# Tuning an antibody Fv against a peptidylprolyl isomerase

The surface covered by this antibody fragment was a pocket in a peptidylprolyl isomerase, lined with aromatic and aliphatic side chains and bordered by more polar strands and loops. All structures and changes in binding described here were computed from predicted interfaces, not measured.

Target sequence: MGVTKKTLSPGSGAQPKPGDTVTIEYTGYLKDPSKPDGKGQKFDSSVGRGDFVVKIGVGQVIKGWDEGVTQMKVGEKATLDISSDYAYGSKGFTGHIPPNADLIFDVQLKNVK

Starting design: VH: QVQLQESGPGLVKPSETLSLTCTVSGFSMDGLNIHWVRQAPGKGLEWLGVISVEEETAYNTPFTSRLTISVDTSKNQFSLKLSSVTAADTAVYYCARMTMKFFDHWGQGTLVTVSS VL: EIVLTQSPDFQSVTPKEKVTITCRASQSVGADLHWYQQKPDQSPKLLIKHADNLESGIPSRFSGSGSGTDFTLTINSLEAEDAATYYCQQADGDSITFGQGTKLEIK

Predicted complex (target, then binder):
Amino acid sequence: MGVTKKTLSPGSGAQPKPGDTVTIEYTGYLKDPSKPDGKGQKFDSSVGRGDFVVKIGVGQVIKGWDEGVTQMKVGEKATLDISSDYAYGSKGFTGHIPPNADLIFDVQLKNVK
Amino acid sequence: QVQLQESGPGLVKPSETLSLTCTVSGFSMDGLNIHWVRQAPGKGLEWLGVISVEEETAYNTPFTSRLTISVDTSKNQFSLKLSSVTAADTAVYYCARMTMKFFDHWGQGTLVTVSS
Amino acid sequence: EIVLTQSPDFQSVTPKEKVTITCRASQSVGADLHWYQQKPDQSPKLLIKHADNLESGIPSRFSGSGSGTDFTLTINSLEAEDAATYYCQQADGDSITFGQGTKLEIK
């Protein structure tokens, strides 16, 4: 499986379906098994800049999010452990994500509509 | 509030080096990336390159021999140097931050004119 | 390199009309196509992210559609303040490109 979700704090609200618009707070790290919780270098975060709003389950975000976030409920905080083929693959992302990088995201699902 | 502010000389002589600074305020440098984008008068937007605070860079192919992008995290500053400039390098230069493959913050831009 | 081609390059439009601008990518970009508005002497302003997600604070008369290689920005009932140049943008690996721009003027 290219993404593993670990619940940090349970949610009680709606679970998103593919095509729903989700509101997410996140912090992304390069995975580094030598670091606590596998969290290496931070490469992006919505914290302090406003929540991220996007359609989920329809390929507007990386595959690890499409599959991981659709398993969450509103209010839930979780960690998504995402293999590179469910992220940015061998191409990476210019100046952000090296090729073949596995990622760890802390995610809070704040809303579904 | 996150702000990006470009600064530098508005006039540069041909064959010299164009030097600009982008100063960041309102958030942590941790995980930050800064892109440089320029726009010649009356023309479209042209991506120049990117740097992260870990000093990972990528440059648009036409500029690889002339462009250096750097960061000084102690000053919250990113810098651009473009060597051997000509009139074709006259443009408004922007620094911008990218998230999720789109630019979510832009500086106000600074015009650099290359002229004798 | 992924080339983005916008159409039209220029359009003179009457207020309250519907305006459609297209962006075609030389290779599939999935949904990673974003739209910006730029008014004279201003920096670009994000309008739509990921093809069809309206940015917060942008009027609902703006909408986007498309996936893969063919994308559309629509302005329903154009207002005078919408006179600007519009750009599409994509990022894929080390390729970050903009369309050449579409300038809208109000009659």

Binder residues carry a VH (heavy chain) or VL (light chain) label, and unlabelled residues belong to the target. Numbering runs sequentially along each chain and follows no antibody convention.

## 1. VH K101I

Predicted affinity decreased sharply with VH K101I. In CDR-H3, VH Lys101 had rested against Tyr88 and Phe93, whereas the mutant could not be placed reliably. Lysine's long, flexible, positively charged side chain may suit these rings better than branched isoleucine does.

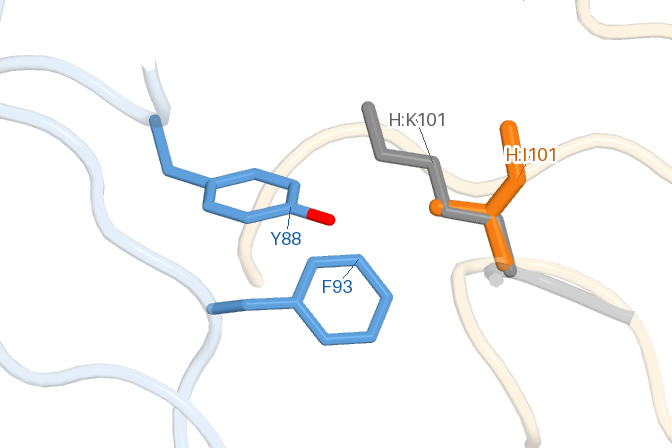
VH K101I, with the old side chain in gray, the new one in orange, and target residues Tyr88 and Phe93 in blue. Here and below, any dashes link polar atoms that lie close in one sampled model; some don't hold up in repeat predictions, and the text doesn't count them.

## 2. VL H50D

The CDR-L2 replacement VL H50D brought a large predicted loss. The histidine had lain against Gln60 and shared a backbone hydrogen bond with it. No dependable complex emerged with aspartate, which may have been too short or too costly to shield from water.

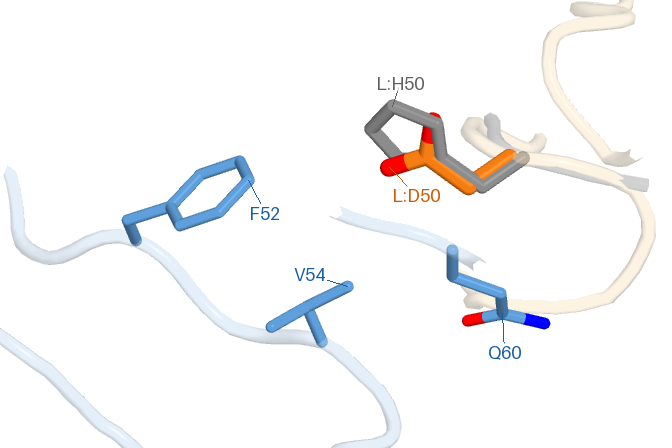
VL H50D beside Phe52, Val54 and Gln60.

## 3. VH S52R

VH S52R came out ahead in the prediction and displaced the starting design as the incumbent. The CDR-H2 serine had only grazed Gly95, but arginine reached both Gly95 and His96, plausibly covering that loop better. VH His35 also gained packing against His96, and VH Arg97 a hydrogen bond to the Ser45 backbone, while VH Asn33 lost its bond to His96.

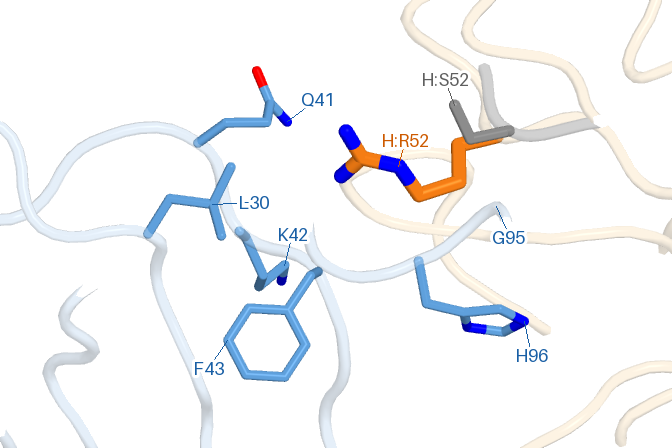
VH S52R near Gln41, Phe43, Gly95 and His96.

## 4. VH V50T, M98S and H105Y

The mutant combining VH V50T, M98S and H105Y was far inferior by the score. VH Met98 had packed against Phe93 and His96, while VH Val50 merely brushed the loop around Gly95 and VH His105 skimmed Arg49. Losing the methionine's nonpolar surface was a plausible cause, but the mutant had no trustworthy pose and no replacement was tested alone.

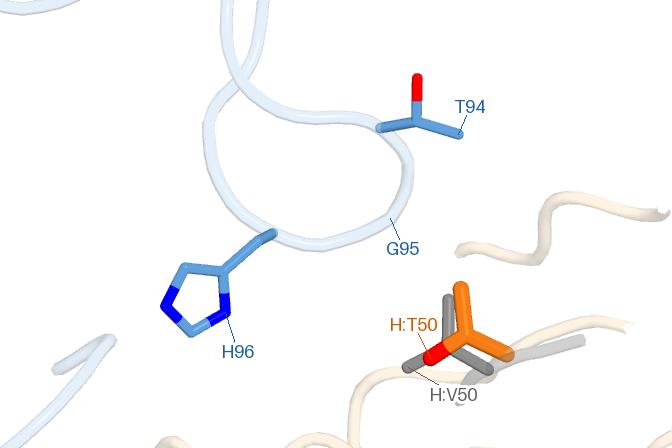
VH V50T beside Thr94, Gly95 and His96.

## 5. VH N33H, VH M100W and VL N53F

Computed binding went up with VH N33H, VH M100W and VL N53F, and all three entered the incumbent.

In the pocket, VH Met100 had touched Tyr26, Phe52 and Trp65. The larger tryptophan kept these partners, reached Val61, Ile62 and Phe105, and hydrogen-bonded to Tyr26. In CDR-H1, VH His33 retained the asparagine's packing against His96, adding contact with Phe43 and hydrogen bonds to the Phe43 and Gly95 backbones. VL Phe53 exchanged a hydrogen bond to Gln60 for packing across Thr21, Val53, Val54 and Lys55.

Together these additions apparently outweighed the loss of the VH Asp104 salt bridge to Arg49 and of the contacts recently gained by VH His35 and VH Arg97.

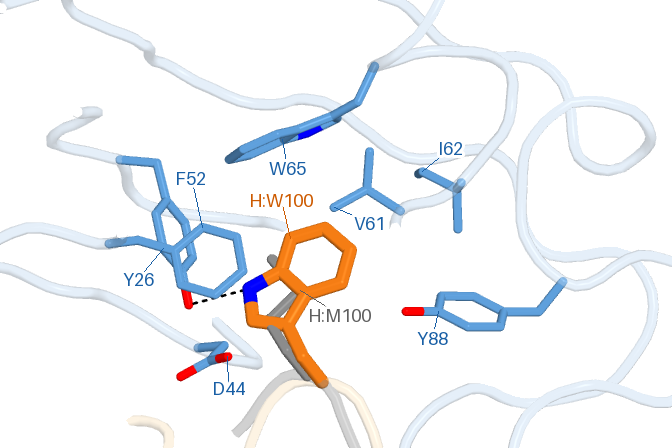
VH M100W among Tyr26, Phe52, Val61, Ile62 and Trp65.

## 6. VH R52S

The reversion VH R52S gave a predicted gain and became the incumbent. By this stage the arginine lay against Gln41 instead of Gly95 and His96. Serine made no stable contact, and VL Lys49 lost a hydrogen bond to the Val53 backbone, so the contacts did not explain the gain. Arginine's value seemed to depend on the surrounding sequence.

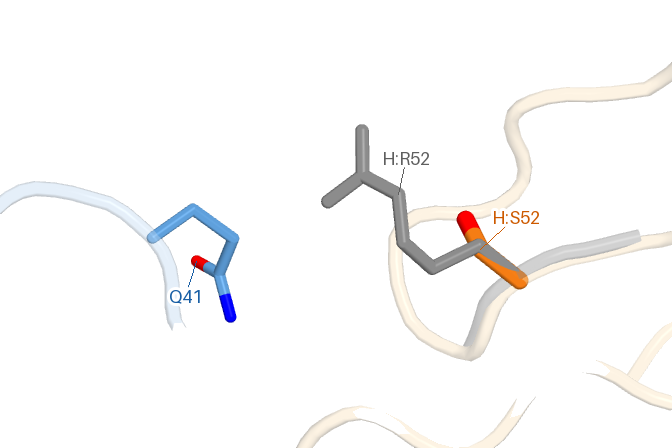
VH R52S beside Gln41.

## 7. VH G31R, H33K and H35Q

With VH G31R, H33K and H35Q, the mutant fell far behind in the prediction. VH Gly31 had lightly touched Lys42, Phe43, Asp44 and Arg49, while VH His33 and VH His35 had hydrogen-bonded to the Phe43 backbone and His96, respectively. No reliable pose was found. Crowding, extra positive charge and loss of the histidine bonds could each have contributed.

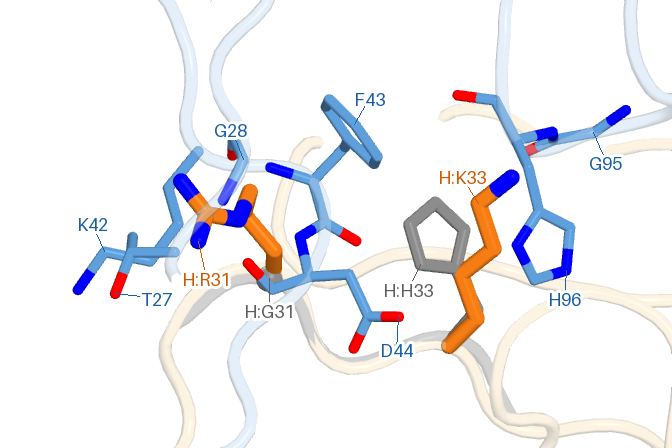
VH H33K and G31R, laid onto the earlier design's pose, near Lys42, Phe43, Asp44 and His96.

## 8. VH W100Y

Predicted affinity decreased with VH W100Y. Tyrosine touched Phe52 and Tyr88 but gave up the tryptophan's contacts with Tyr26, Val61, Ile62 and Trp65, suggesting a poorer fit to the pocket. New contacts formed at Gly48 and Arg49, but VH Glu54 lost its hydrogen bond to Gln41, VH Arg97 its salt bridge to Asp44, and VH Met98 its packing against His96.

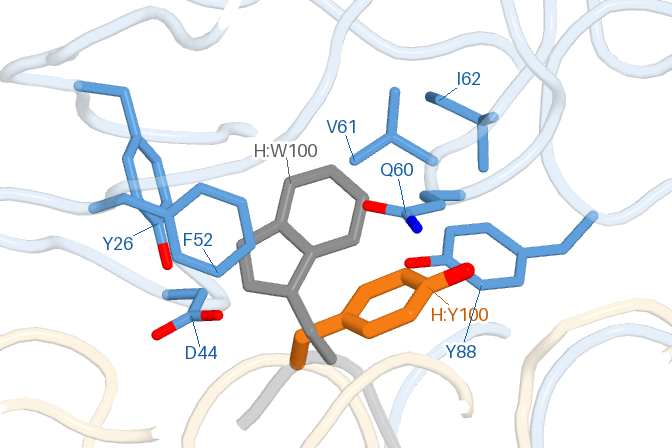
VH W100Y with Tyr26, Phe52, Val61, Ile62 and Tyr88.

## 9. VH R97F

Computed binding went down steeply with VH R97F. The CDR-H3 arginine had formed a salt bridge with Asp44, despite lying near the like charge of Arg49. Phenylalanine packed against Arg49 but could not pair with the acid. VH Thr99 gained contacts, while VH Ser28 and VH Asp30 lost backbone hydrogen bonds to Arg49 and VH Met98 left His96. The salt bridge was probably worth more than relief from the repulsion.

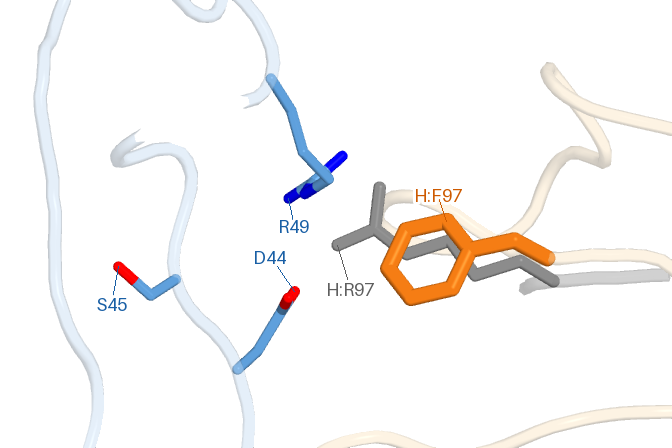
VH R97F beside Asp44, Ser45 and Arg49.

## 10. VH W100F

VH W100F was inferior to the incumbent by the score. Phenylalanine still met Tyr26, Phe52 and Trp65, but lost Val61, Ile62 and the hydrogen bond to Tyr26, although VL Lys49 regained its bond to Val53. As with tyrosine, a single ring seemed unable to fill the space occupied by the indole.

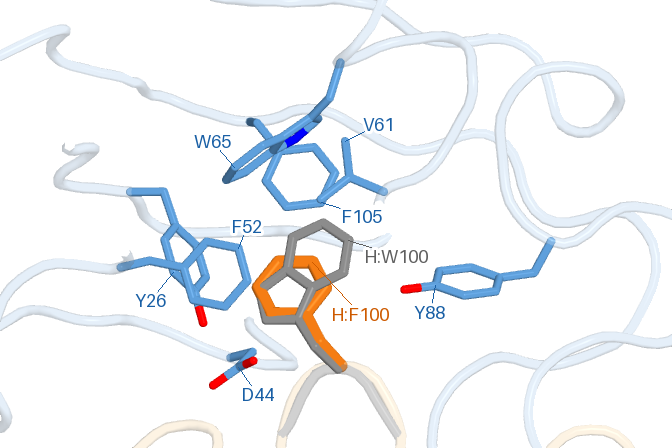
VH W100F among Tyr26, Phe52, Val61 and Trp65.

## 11. VH H33F

VH H33F left predicted affinity about level, and the incumbent stayed. Phenylalanine lost the histidine's hydrogen bond to the Phe43 backbone but packed against Phe43, Gly95 and His96. Elsewhere, VH Phe102 lost contact with Phe52. Ring packing may have compensated for the missing bond.

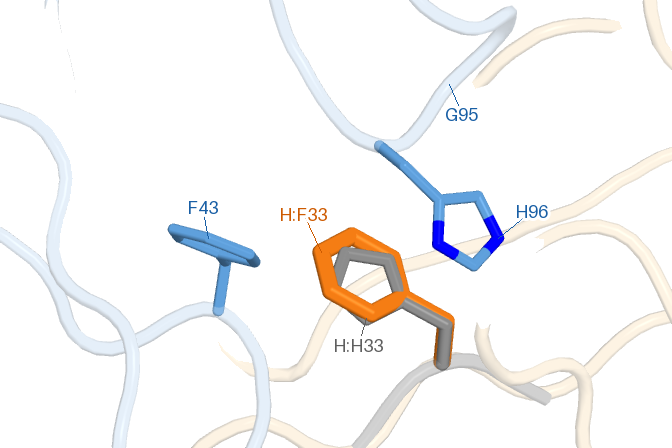
VH H33F beside Phe43, Gly95 and His96.

## 12. VL A31H

Computed binding was essentially unchanged by VL A31H, which was not kept. The CDR-L1 alanine had touched Gln60, whereas histidine lay against Gly59 and hydrogen-bonded to its backbone. This looked like an even exchange of one loop contact for another.

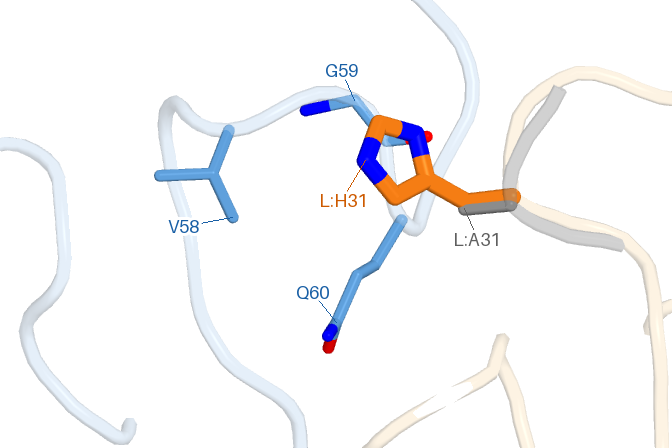
VL A31H near Val58, Gly59 and Gln60.

## 13. VH G31W

A large predicted loss followed VH G31W. Where glycine had made only glancing contact, tryptophan pressed against Lys42, Phe43, Asp44 and Ser45. The binder shifted, VH Asp30 lost its packing and salt bridge with Lys42, and VH Ser28 lost its backbone hydrogen bond to Arg49. The original pose probably had no room for so much bulk.

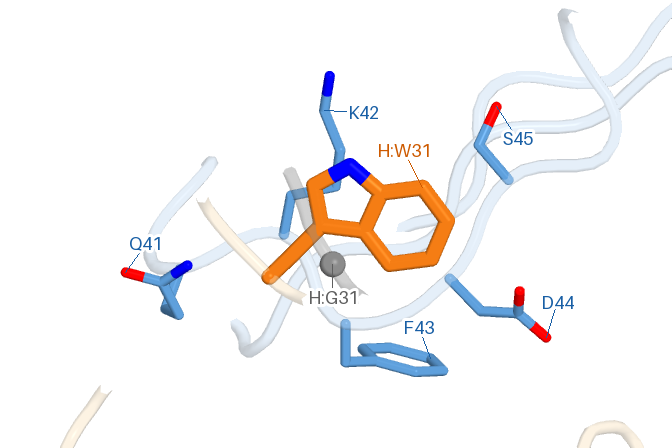
VH G31W alongside Lys42, Phe43, Asp44 and Ser45.

## 14. VH H33F, VH W100F and VL D94K

The combination of VH H33F, VH W100F and VL D94K came out far behind in the prediction and yielded no credible pose. Separately, the first replacement had been neutral and the second had caused a smaller loss. In CDR-L3, VL Asp94 had shared a backbone hydrogen bond with Thr94. Reversing its charge may have disturbed that loop, or the replacements may have been less tolerable together.

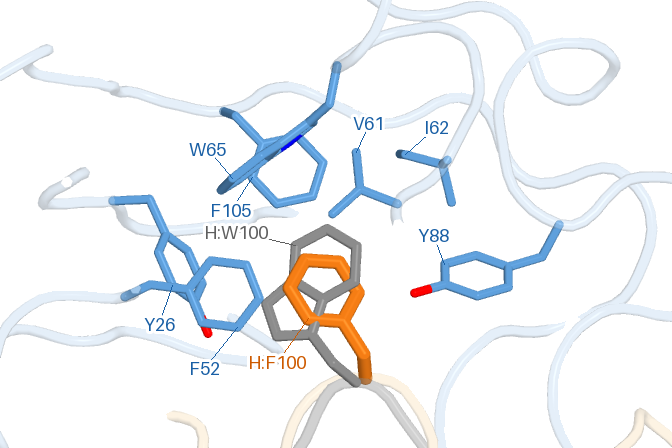
VH W100F with Tyr26, Phe52, Val61, Ile62 and Trp65.

## 15. VH H33N

Predicted affinity decreased greatly with the reversion VH H33N. Asparagine packed against His96 and hydrogen-bonded to it, but lost both of the histidine's interactions with Phe43. New bonds from VL Lys49 to Val53 and from VL Asp92 to Lys91 did not compensate. Since phenylalanine had been tolerated here, a ring spanning Phe43 and His96 appeared to be the useful feature.

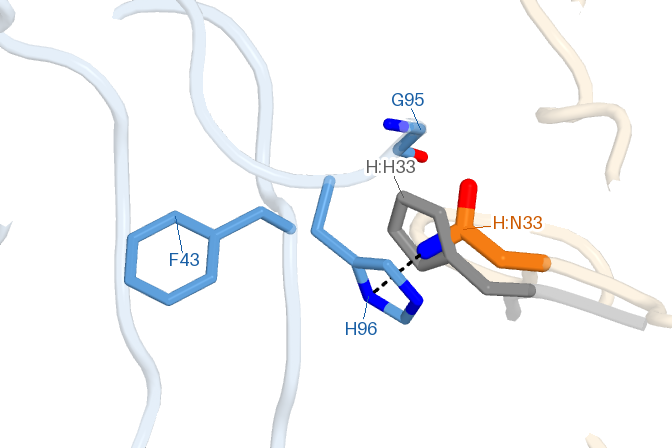
VH H33N beside Phe43, Gly95 and His96.

## 16. VH G31K, VH A58I and VL H50W

The mutant carrying VH G31K, VH A58I and VL H50W was markedly inferior by the score. VH Gly31 had skimmed the surface around Lys42, and VH Ala58 had grazed Thr94 and Gly95. VL His50 had packed against Val54 and Gln60 and hydrogen-bonded to the latter's backbone. All three replacements added bulk, so crowding was plausible, but there was no dependable structure to confirm it.

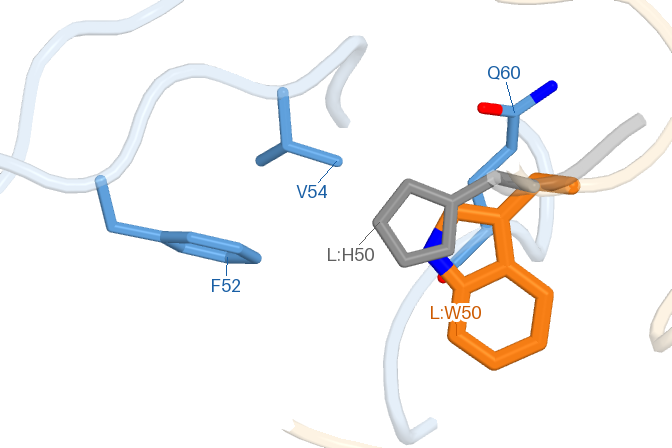
VL H50W near Phe52, Val54 and Gln60.

## What the target wants from a binder

The best design overall was mutant 6, which differed from the start by VH N33H, VH M100W and VL N53F. It came out far ahead of the starting design in the prediction, with a confidently modelled interface.

Final design: VH: QVQLQESGPGLVKPSETLSLTCTVSGFSMDGLHIHWVRQAPGKGLEWLGVISVEEETAYNTPFTSRLTISVDTSKNQFSLKLSSVTAADTAVYYCARMTWKFFDHWGQGTLVTVSS VL: EIVLTQSPDFQSVTPKEKVTITCRASQSVGADLHWYQQKPDQSPKLLIKHADFLESGIPSRFSGSGSGTDFTLTINSLEAEDAATYYCQQADGDSITFGQGTKLEIK

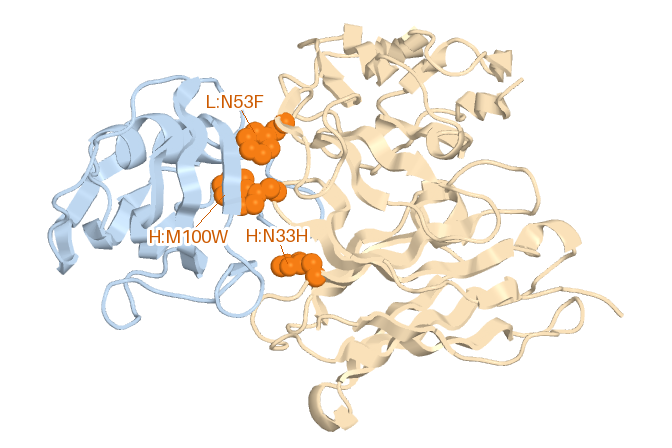
The whole final complex, with the target in pale blue, the binder in pale orange and side chains that differ from the start as orange spheres.

The predictions favored a large aromatic side chain in the pocket. VH Trp100 reached Val61 and Ile62 while hydrogen-bonding to Tyr26, and neither smaller ring matched it. Beside the pocket, they favored histidine or phenylalanine at VH position 33 to span Phe43 and His96, the positive charge of VH Arg97 opposite Asp44, and the long side chain of VH Lys101 against Tyr88 and Phe93.

On the light chain, VL His50 suited the surface around Gln60 far better than aspartate did. The best design also placed nonpolar side chains on either side of the pocket, VL Phe53 near Val54 and VH Met98 against Phe93, although neither contribution was isolated.

The predictions argued against bulk at VH Gly31, removal of the Asp44 salt bridge, and loss of the ring at VH position 33. Once the three retained replacements were present, they also preferred serine to arginine at VH position 52, so an early predicted gain was worth retesting after its neighbors changed.